Computed effects of successive substitutions in a nanobody against a Bacteroidota AHSA1-like domain protein

The target is an Activator of Hsp90 ATPase homologue 1/2-like C-terminal domain-containing protein from Bacteroidota; the chain used may be one domain of a longer protein. The binder is a nanobody, a single antibody domain that contacts its target mainly through three loops, CDR1, CDR2 and CDR3. All structures and outcomes below were computed, not measured: they are what a structure prediction model expects, and real binding may differ.

Target sequence: MSEGKYVKQSYQFNASVADVWDALINPEKTRQYMFGCDPVTGWIPGEALDWVGAEDGITYVKGKLVQFDPPFIFSMTTYDPSAPIQDDYHVVGEYKLSHENGITTMEISQGDFSKVTNGDERFEEAKKSWKSAMEVFRKVVES
Starting nanobody sequence: DVQLVESGGGLVQPGGSLRLSCAASESIDSNARMAWYRQGPGEQRELVAVIAFFGITYYADSVKGRFTISRDNAKNMVYLLMSNLRPEDTAVYYCNRSISGPWGQGTQVTVSS

The two are predicted to dock like this:
Amino acid sequence: MSEGKYVKQSYQFNASVADVWDALINPEKTRQYMFGCDPVTGWIPGEALDWVGAEDGITYVKGKLVQFDPPFIFSMTTYDPSAPIQDDYHVVGEYKLSHENGITTMEISQGDFSKVTNGDERFEEAKKSWKSAMEVFRKVVES
Amino acid sequence: DVQLVESGGGLVQPGGSLRLSCAASESIDSNARMAWYRQGPGEQRELVAVIAFFGITYYADSVKGRFTISRDNAKNMVYLLMSNLRPEDTAVYYCNRSISGPWGQGTQVTVSS
């Protein structure tokens, strides 16, 4: 088995771990950097986690909450419910937080794109999307 | 304020194709939601297609399989490729970032034999 294809990015914020964590789960914050979307979930691992446009009510992303260990780890499966081809495997997105000397580090992982239809294209798009989202995220948490 | 200008409409026969263009006055974030809406005679404006974050697309049931939304961020353009057009696709088509506006003048598509 090849090692797989994962987006991996690391960001540091001049903010508390609590503030960064709140921005990951609070719809008033997620709307700003996740392009107007709310996480719709009961926050119980194994149950549904959907990303729903606050303005239009469209479910853009469906999935399941995988790990939820506040304030350090949040991971979920994700898929596009409108894609014409649906894979049996769904990529996993994950946030890991750590804190040192007033700086919160967030490690982002998303994959394995080698296991999905159009994985190379989706991998490249995901890299750009995370970078763009995190530019706004920084403003949200460091304001 | 980003200005959006629609173009590419016209008169086309049933079964034909058109590509609509939406030119933005400045660079649009590659993750920004962009959408096409349409308004037929005497009807309310309805959502046709969305291109959203992570490259995700959404289509109304009435156009699914016939229309394709895309964007070219280097050119500040969003497109709607319409194929297998039907008389009921006749409408003014608008591109938009947010339902709250602002809205442009749109571009007329007329499907008639």
């Amino acid at each position: 088995m090849s090692e797989g294809k994962y987006v991996k990015q690391s960001y540091q914020f001049n903010a508390s771990v609590a503030d960064v964590w709140d921005a990951l789960i609070n719809p008033e914050k997620t709307r700003q950097y996740m392009f107007g979307c709310d996480p719709v979930t009961g926050w119980i691992p194994g149950e549904a986690l959907d990303w729903v446009g606050a303005e239009d009510g469209i479910t853009y992303v469906k999935g399941k909450l995988v790990q939820f260990d506040p304030p350090f780890i949040f991971s979920m499966t994700t898929y596009d419910p409108s894609a014409p081809i649906q894979d049996d495997y769904h990529v996993v997105g994950e946030y890991k937080l750590s804190h040192e000397n007033g700086i919160t580090t967030m490690e982002i992982s998303q994959g394995d794109f080698s296991k999905v239809t159009n994985g190379d294209e989706r991998f490249e798009e995901a890299k750009k999307s995370w970078k763009s989202a995190m530019e706004v995220f920084r403003k949200v948490v460091e304001s | 304020d980003v200005q959006l200008v629609e173009s590419g409409g016209g008169l086309v026969q049933p079964g034909g194709s058109l590509r609509l263009s939406c030119a933005a006055s400045e660079s649009i974030d590659s993750n920004a939601r962009m959408a096409w809406y349409r308004q037929g005679p005497g009807e309310q404006r309805e959502l046709v297609a969305v291109i959203a974050f992570f490259g995700i697309t959404y289509y109304a049931d009435s156009v699914k399989g016939r229309f394709t939304i895309s964007r070219d961020n280097a050119k500040n353009m969003v497109y709607l490729l319409m194929s297998n057009l039907r008389p009921e696709d006749t409408a003014v088509y608008y591109c938009n970032r947010s339902i709250s506006g602002p809205w442009g003048q749109g571009t007329q598509v007329t499907v008639s034999s």

Residues of both chains are numbered sequentially along the sequences shown, not by an antibody scheme. The target site combined helix residues (Tyr33, Glu121, Glu125, Lys128, Ser129, Ser132, Ala133, Val136), strand residues (Cys37, Ile58, Tyr60, Val61) and loop residues (Met34, Phe35, Gly36, Glu55, Asp56, Asp80, Ser82). It therefore offered an apolar, partly aromatic patch, a row of serines and several acidic side chains.

In the starting model, CDR1 of the binder supplied Asp29, hydrogen-bonded to target Ser132; Asn31, bonded to Ser129; and Arg33, which formed a salt bridge with Asp56 and a hydrogen bond to Tyr60. In CDR2, binder Val50, Ala52, Phe53 and Ile56 lay against target Tyr60, Phe54 reached Met34, Ala126, Ser129 and Trp130, and Tyr58 covered Ile58. In CDR3, binder Ser98 and the backbone of Ile99 hydrogen-bonded to Glu55.

The first round combined Ala52Ile in CDR2 with Ser98Ile and Ile99Gly in CDR3. Together they were predicted to be harmless, ranking level with the starting design, which remained the current lead. Ile52 kept its contact with target Tyr60, but the hydrogen bonds from positions 98 and 99 to Glu55 disappeared, leaving only slight contact there. Binder Arg33 gained a hydrogen bond to the backbone of Phe35, which may have offset part of that loss.

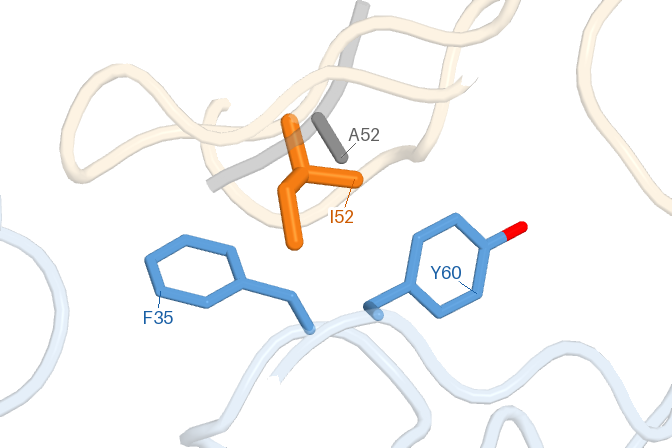
Close-up of Ala52Ile near target Phe35 and Tyr60, with the old side chain in gray, the new one in orange and the target's residues in blue. Each close-up shows one of several predicted models, with close polar atoms joined by dashes; a bond that most other predictions lack is treated as absent in the text.

Round two paired two CDR2 substitutions, Phe53Tyr and Ile56Gln. The pair was predicted to be severely damaging, and the starting design stayed in place. Phe53 had rested on target Phe35, Cys37, Tyr60 and Val61, and Ile56 on Tyr60 and Asp80. The variant had no reliably placed interface to compare. Adding polar groups to two largely apolar contacts may have been unfavorable, though the two effects cannot be separated.

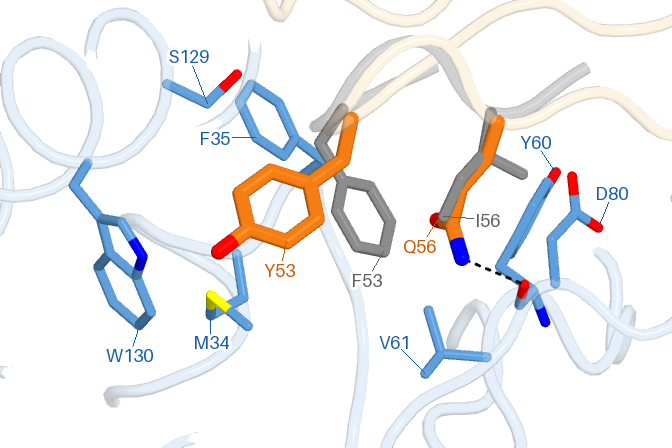
Close-up of Phe53Tyr and Ile56Gln, with target residues including Phe35, Tyr60, Val61 and Asp80.

Round three made one substitution, Phe54Tyr, in CDR2. It came out ahead in the prediction and became the current lead. Phe54 had touched target Met34, Ala126, Ser129 and Trp130, with a backbone hydrogen bond to Ser129. Tyr54 instead lay against Phe35, Glu125 and Ser129, and its side chain hydrogen-bonded to Ser129. That bond, which phenylalanine's side chain cannot make, is a likely contributor, even though Asp29 lost its bond to Ser132.

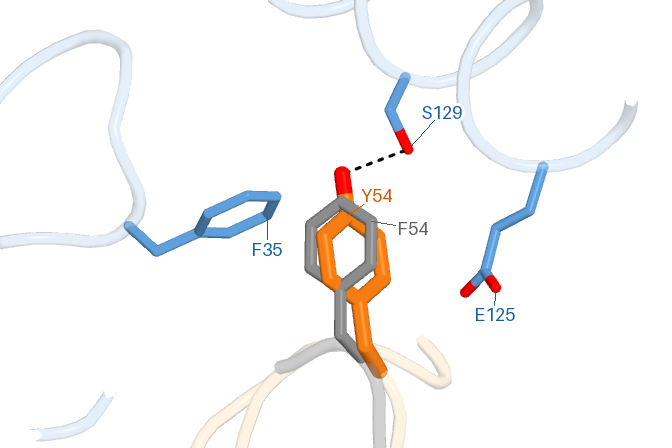
Close-up of Phe54Tyr, with target Phe35, Glu125 and Ser129.

The next round changed the same residue again, by Tyr54Asn, and was predicted to be strongly harmful; Tyr54 was retained. The model did not settle on a placement for Asn54, so its contacts cannot be described. Asparagine can form hydrogen bonds but has no aromatic ring, which suggests that polarity alone was not enough at this position.

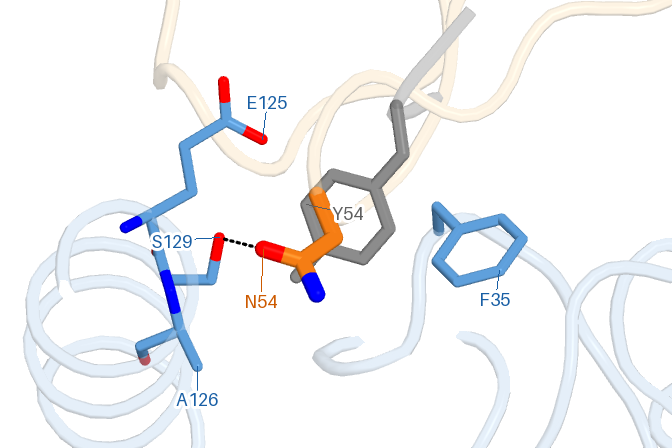
Close-up of Tyr54Asn, with target Phe35, Glu125, Ala126 and Ser129.

In round five, Ala52Ile was tested by itself on the current lead. It ranked far lower and was not carried forward. Ala52 had made a small contact with target Tyr60, and no dependable interface was available for Ile52. The larger side chain may have fitted poorly in this setting, but size cannot be the whole story, since the same substitution had been tolerated alongside the two CDR3 changes of the first round.

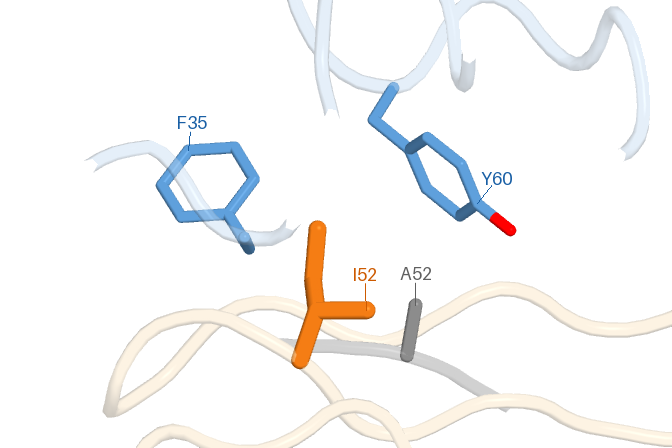
Close-up of Ala52Ile, with target Phe35 and Tyr60.

Round six joined Ser30Leu in CDR1 to Gly55Arg in CDR2. The combination was predicted to be advantageous and was adopted as the current lead. Neither original residue had touched the target steadily, and Leu30 still did not. Arg55, however, formed salt bridges with target Glu121 and Glu125. This pairing of opposite charges is the clearest visible reason for the gain, although Ser30Leu was never tested apart from it.

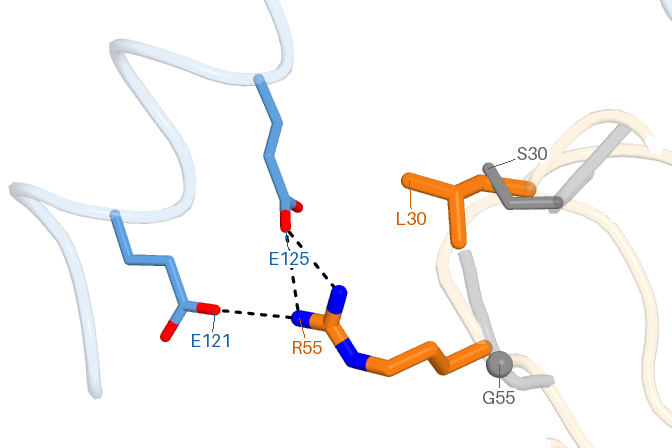
Close-up of Gly55Arg and Ser30Leu, with target Glu121 and Glu125.

Round seven brought in Arg55His and Ile99His. The double variant came out far behind in the prediction, so Arg55 and Ile99 were kept. In the lead, Arg55 held its two glutamates while Ile99 packed on target Glu55 and bonded to it through its backbone. No trustworthy pose showed what either histidine did. Histidine carries less positive charge than arginine near neutral pH, so weaker pairing with the glutamates is one possible cause.

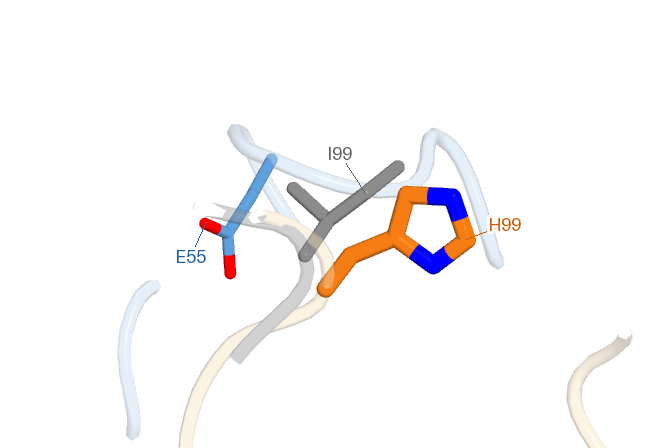
Close-up of Ile99His, with target Glu55.

Round eight combined Tyr54Phe with Ile99Arg, and the result ranked lower than the current lead, which stood. The whole pose shifted. Phe54 returned to target Met34, Ala126, Ser129 and Trp130, with a backbone hydrogen bond to Ser129 in place of tyrosine's side-chain bond. Arg99 kept its backbone bond to Glu55 but lost the packing there, and no salt bridge formed. Binder Asn31 also lost its contact with Phe35. The loss of tyrosine's hydroxyl may have contributed, but the share of each substitution is unknown.

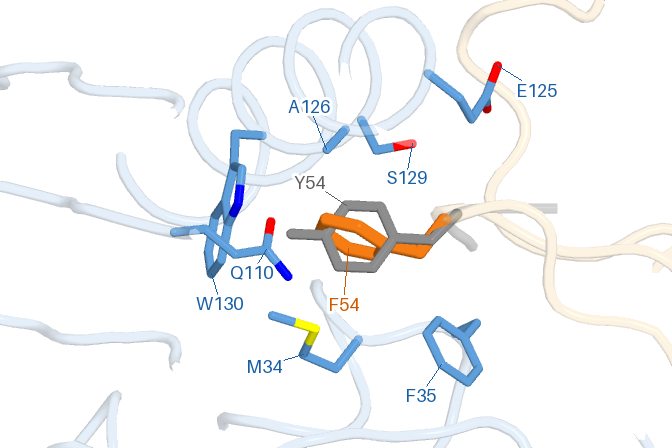
Close-up of Tyr54Phe, with target residues including Met34, Glu125, Ser129 and Trp130.

Asn31Phe in CDR1 and Val50Tyr in CDR2 were introduced together in round nine. They were predicted to be highly damaging, and neither was retained. Asn31 had rested on target Phe35 and Val50 on Tyr60; the variant's own interface could not be read with confidence. Both substitutions placed a bulky aromatic ring where a smaller side chain had been, so crowding is a plausible explanation.

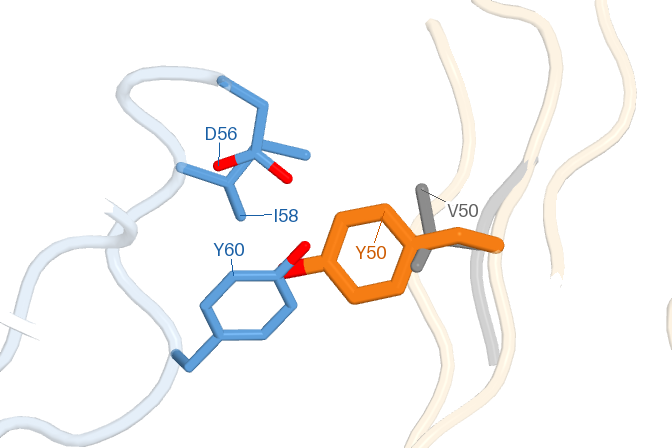
Close-up of Val50Tyr, with target Asp56, Ile58 and Tyr60.

Round ten carried Tyr58Trp in CDR2 and Ile99Leu in CDR3. This pair ranked far below the current lead, which was left unchanged. Trp58 still covered target Ile58, and Leu99 packed on Glu55 and Asp56 but no longer made the backbone hydrogen bond to Glu55. Several CDR1 contacts appeared, including a bond from Asp29 to Ser132. The one lost bond hardly accounts for so large a drop.

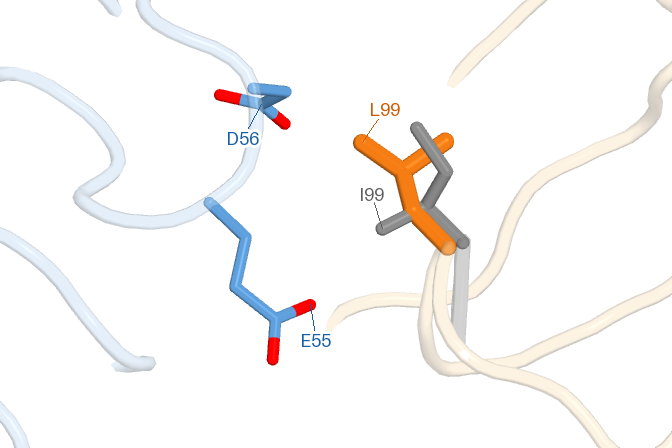
Close-up of Ile99Leu, with target Glu55 and Asp56.

In round eleven three substitutions arrived at once: Asp29Asn in CDR1, with Val50Ala and Ala52Ile in CDR2. The set was predicted to be helpful and became the current lead. Ala50 kept its contact with target Tyr60, Ile52 now touched both Phe35 and Tyr60, and Asn29 lay only loosely near Ser132 and Val136. As the pose shifted, Asn31 formed a backbone-to-backbone hydrogen bond with Phe35, while Phe53 left Cys37, Tyr60 and Val61. Trimming valine to alanine may have made room for the larger Ile52, which had failed alone, but the three effects remain entangled.

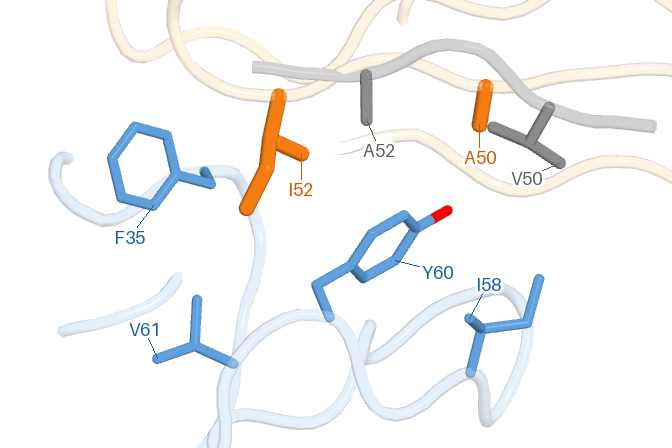
Close-up of Ala52Ile and Val50Ala, with target Phe35, Ile58, Tyr60 and Val61.

Round twelve tried Tyr58Met and Ile99Asp. The pair was predicted to be very harmful, and the lead did not change. Met58 touched target Ile58 and also Tyr60, so contact at that end was not lost. Asp99 kept both the backbone bond and the packing at Glu55, but it set one negative charge beside another. Repulsion there is a reasonable inference.

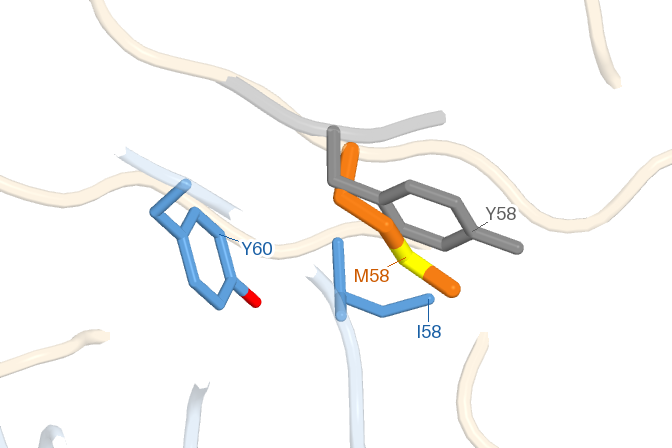
Close-up of Tyr58Met, with target Ile58 and Tyr60.

Tyr54Phe and Arg55Gly made up round thirteen, which came out far behind in the prediction; the current lead was kept. In that lead Tyr54 touched only target Glu125, its bond to Ser129 having gone. Phe54 moved to Ala126, Ser129 and Trp130 and regained a backbone bond to Ser129. Gly55 gave up both salt bridges and made only faint contact with Glu125, and the backbone pairing of Asn31 with Phe35 was lost as well. Losing the charge pairing probably mattered, though Tyr54Phe may have shared in the effect.

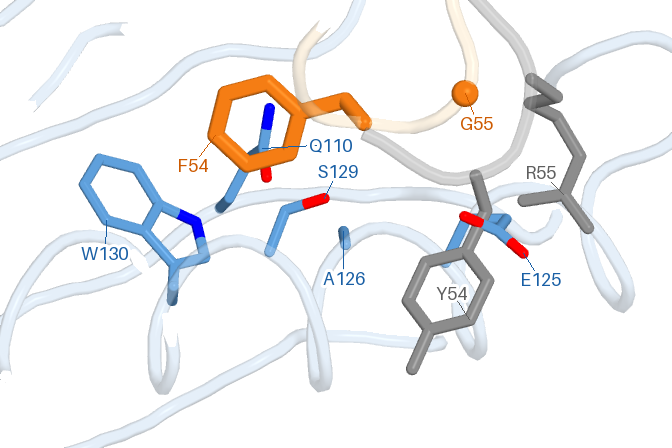
Close-up of Tyr54Phe and Arg55Gly, with target residues including Glu125, Ala126, Ser129 and Trp130.

Round fourteen replaced two CDR2 tyrosines, through Tyr54Pro and Tyr58His. The double variant ranked higher and took over as the current lead. Pro54 still packed on target Glu125 and His58 on Ile58, while Leu30 exchanged Ser129 for Ser132 and Phe53 lost Phe35. These contacts do not explain the gain. Proline restricts backbone motion, so a stiffer loop is possible, but that is conjecture.

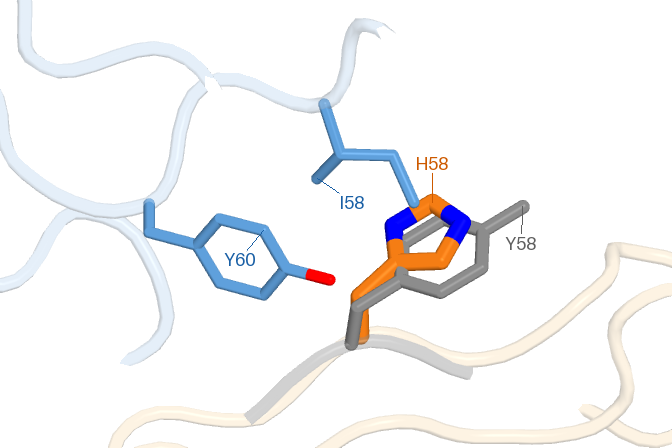
Close-up of Tyr58His, with target Ile58 and Tyr60.

Round fifteen reversed one of those changes with His58Tyr and added Ser98Asp in CDR3. The result was predicted to be damaging, and His58 and Ser98 stayed. Tyr58 packed on target Ile58 just as histidine had. At position 98, a hydrogen bond to Glu55 gave way to an aspartate close to that same acidic residue, and Asn31 lost bonds to Ser129 and the backbone of Ala133. Charge repulsion at Glu55 is the likelier culprit, but the reversal at 58 was not tested alone.

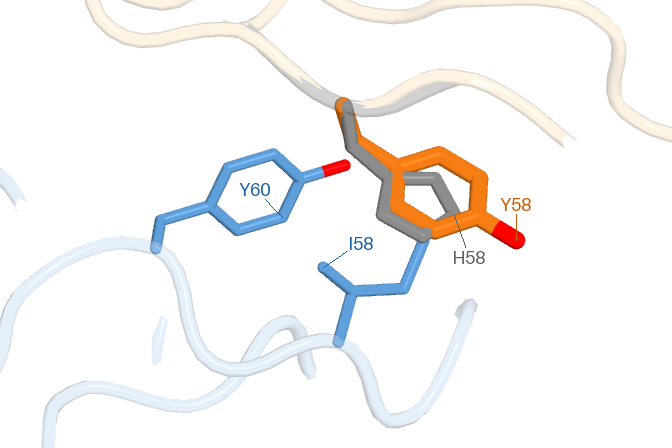
Close-up of His58Tyr, with target Ile58 and Tyr60.

Round sixteen consisted of Ile99Met alone. It was predicted to be tolerated, ranking level with the current lead without replacing it. Met99 preserved both the backbone hydrogen bond to target Glu55 and the packing on it, in keeping with one flexible apolar side chain standing in for another.

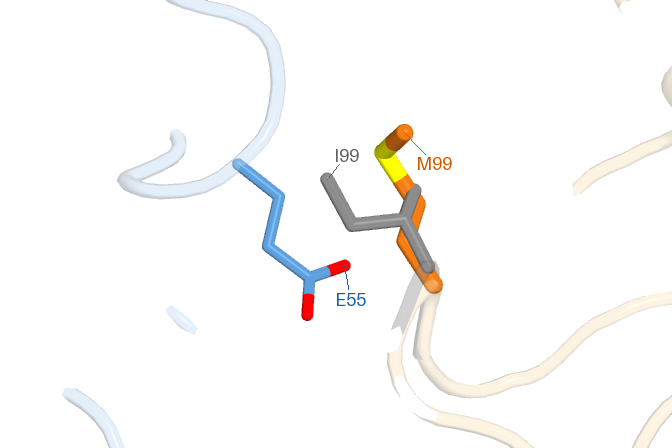
Close-up of Ile99Met, with target Glu55.

Round seventeen made the single substitution Asn29Phe in CDR1. It too was predicted to be neutral, and Asn29 was kept. In the lead, Asn29 hydrogen-bonded to target Ser132; Phe29 instead packed on Tyr33, Ser132 and Val136. Asn31 exchanged a bond to the backbone of Ala133 for one to the backbone of Ser129. Aromatic packing appears to have compensated for the lost polar contact.

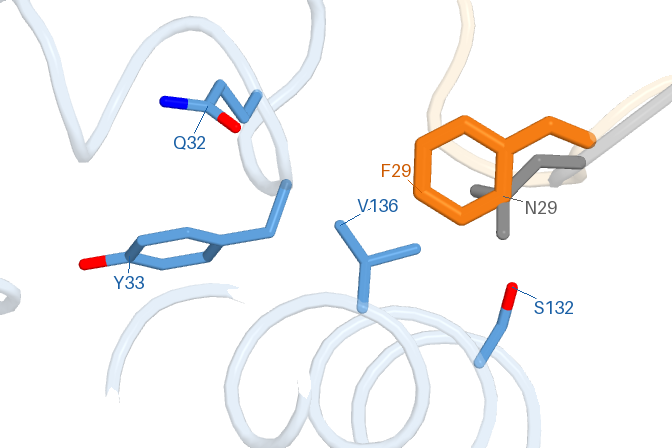
Close-up of Asn29Phe, with target Gln32, Tyr33, Ser132 and Val136.

Round eighteen grouped Asn31Leu, Ile56Thr and Ser100Asn. Together they ranked about even with the current lead, which remained in place. Leu31 gave up the side-chain bonds to target Ser129, Ser132 and the backbone of Ala133, yet kept the backbone pairing with Phe35 and packed on Tyr33, Phe35, Ser132 and Ala133. Thr56 held its contacts with Tyr60 and Asp80 and added a hydrogen bond to Asp80; Asn100, like Ser100, only grazed Glu55. Added apolar contact and the new bond may have balanced the losses.

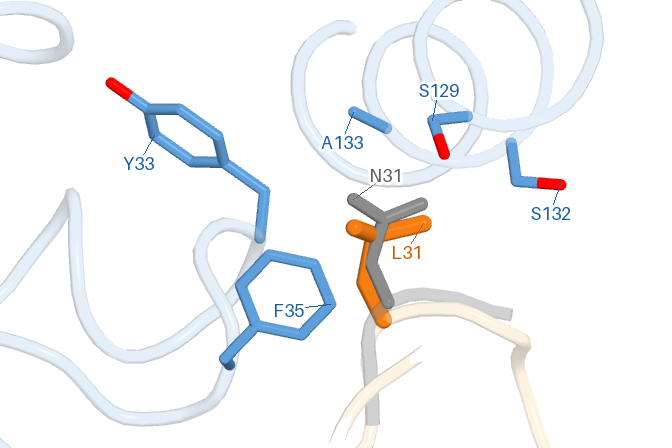
Close-up of Asn31Leu, with target Tyr33, Phe35, Ser129, Ser132 and Ala133.

The best design overall was the lead established in round fourteen, carrying Asp29Asn, Ser30Leu, Val50Ala, Ala52Ile, Phe54Pro, Gly55Arg and Tyr58His relative to the start. It ranked far higher than the starting design, with a confidently predicted interface.

Best design sequence: DVQLVESGGGLVQPGGSLRLSCAASESINLNARMAWYRQGPGEQRELVAAIIFPRITHYADSVKGRFTISRDNAKNMVYLLMSNLRPEDTAVYYCNRSISGPWGQGTQVTVSS

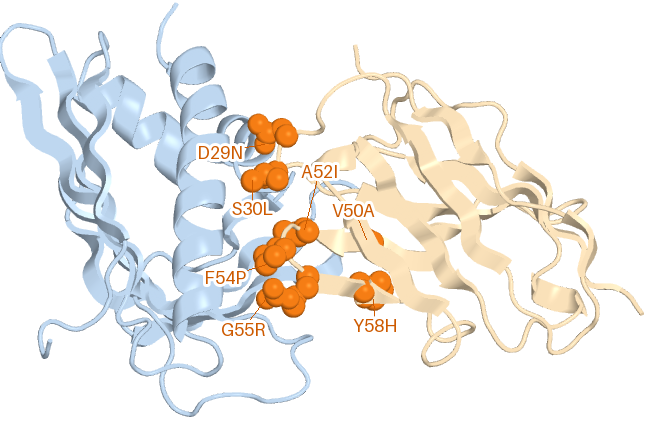
The whole final complex, with the target in pale blue, the binder in pale orange and the side chains that differ from the start as orange spheres.

Taken together, the predictions favor a binder that meets this target's acidic, apolar and serine-rich areas with different chemistry. Position 55 should carry arginine for Glu121 and Glu125; histidine and glycine there both accompanied large losses, though always with a second substitution. Arg33, never varied, paired with Asp56 throughout the lead designs. Near Glu55, Ser98 and an apolar Ile99 or Met99 are favored, and added acidic side chains are best avoided. Around Phe35 and Tyr60, Ile52 appears useful alongside Ala50, but its effect depends on context. Phe53 is best left alone, and position 56 accepted threonine but not, in combination, glutamine. Position 54 favored tyrosine over phenylalanine early on, then proline together with His58, while asparagine was poor. Facing the serines, position 29 accepted asparagine or phenylalanine, and position 31 accepted asparagine or, in combination, leucine; phenylalanine at 31 is a risk.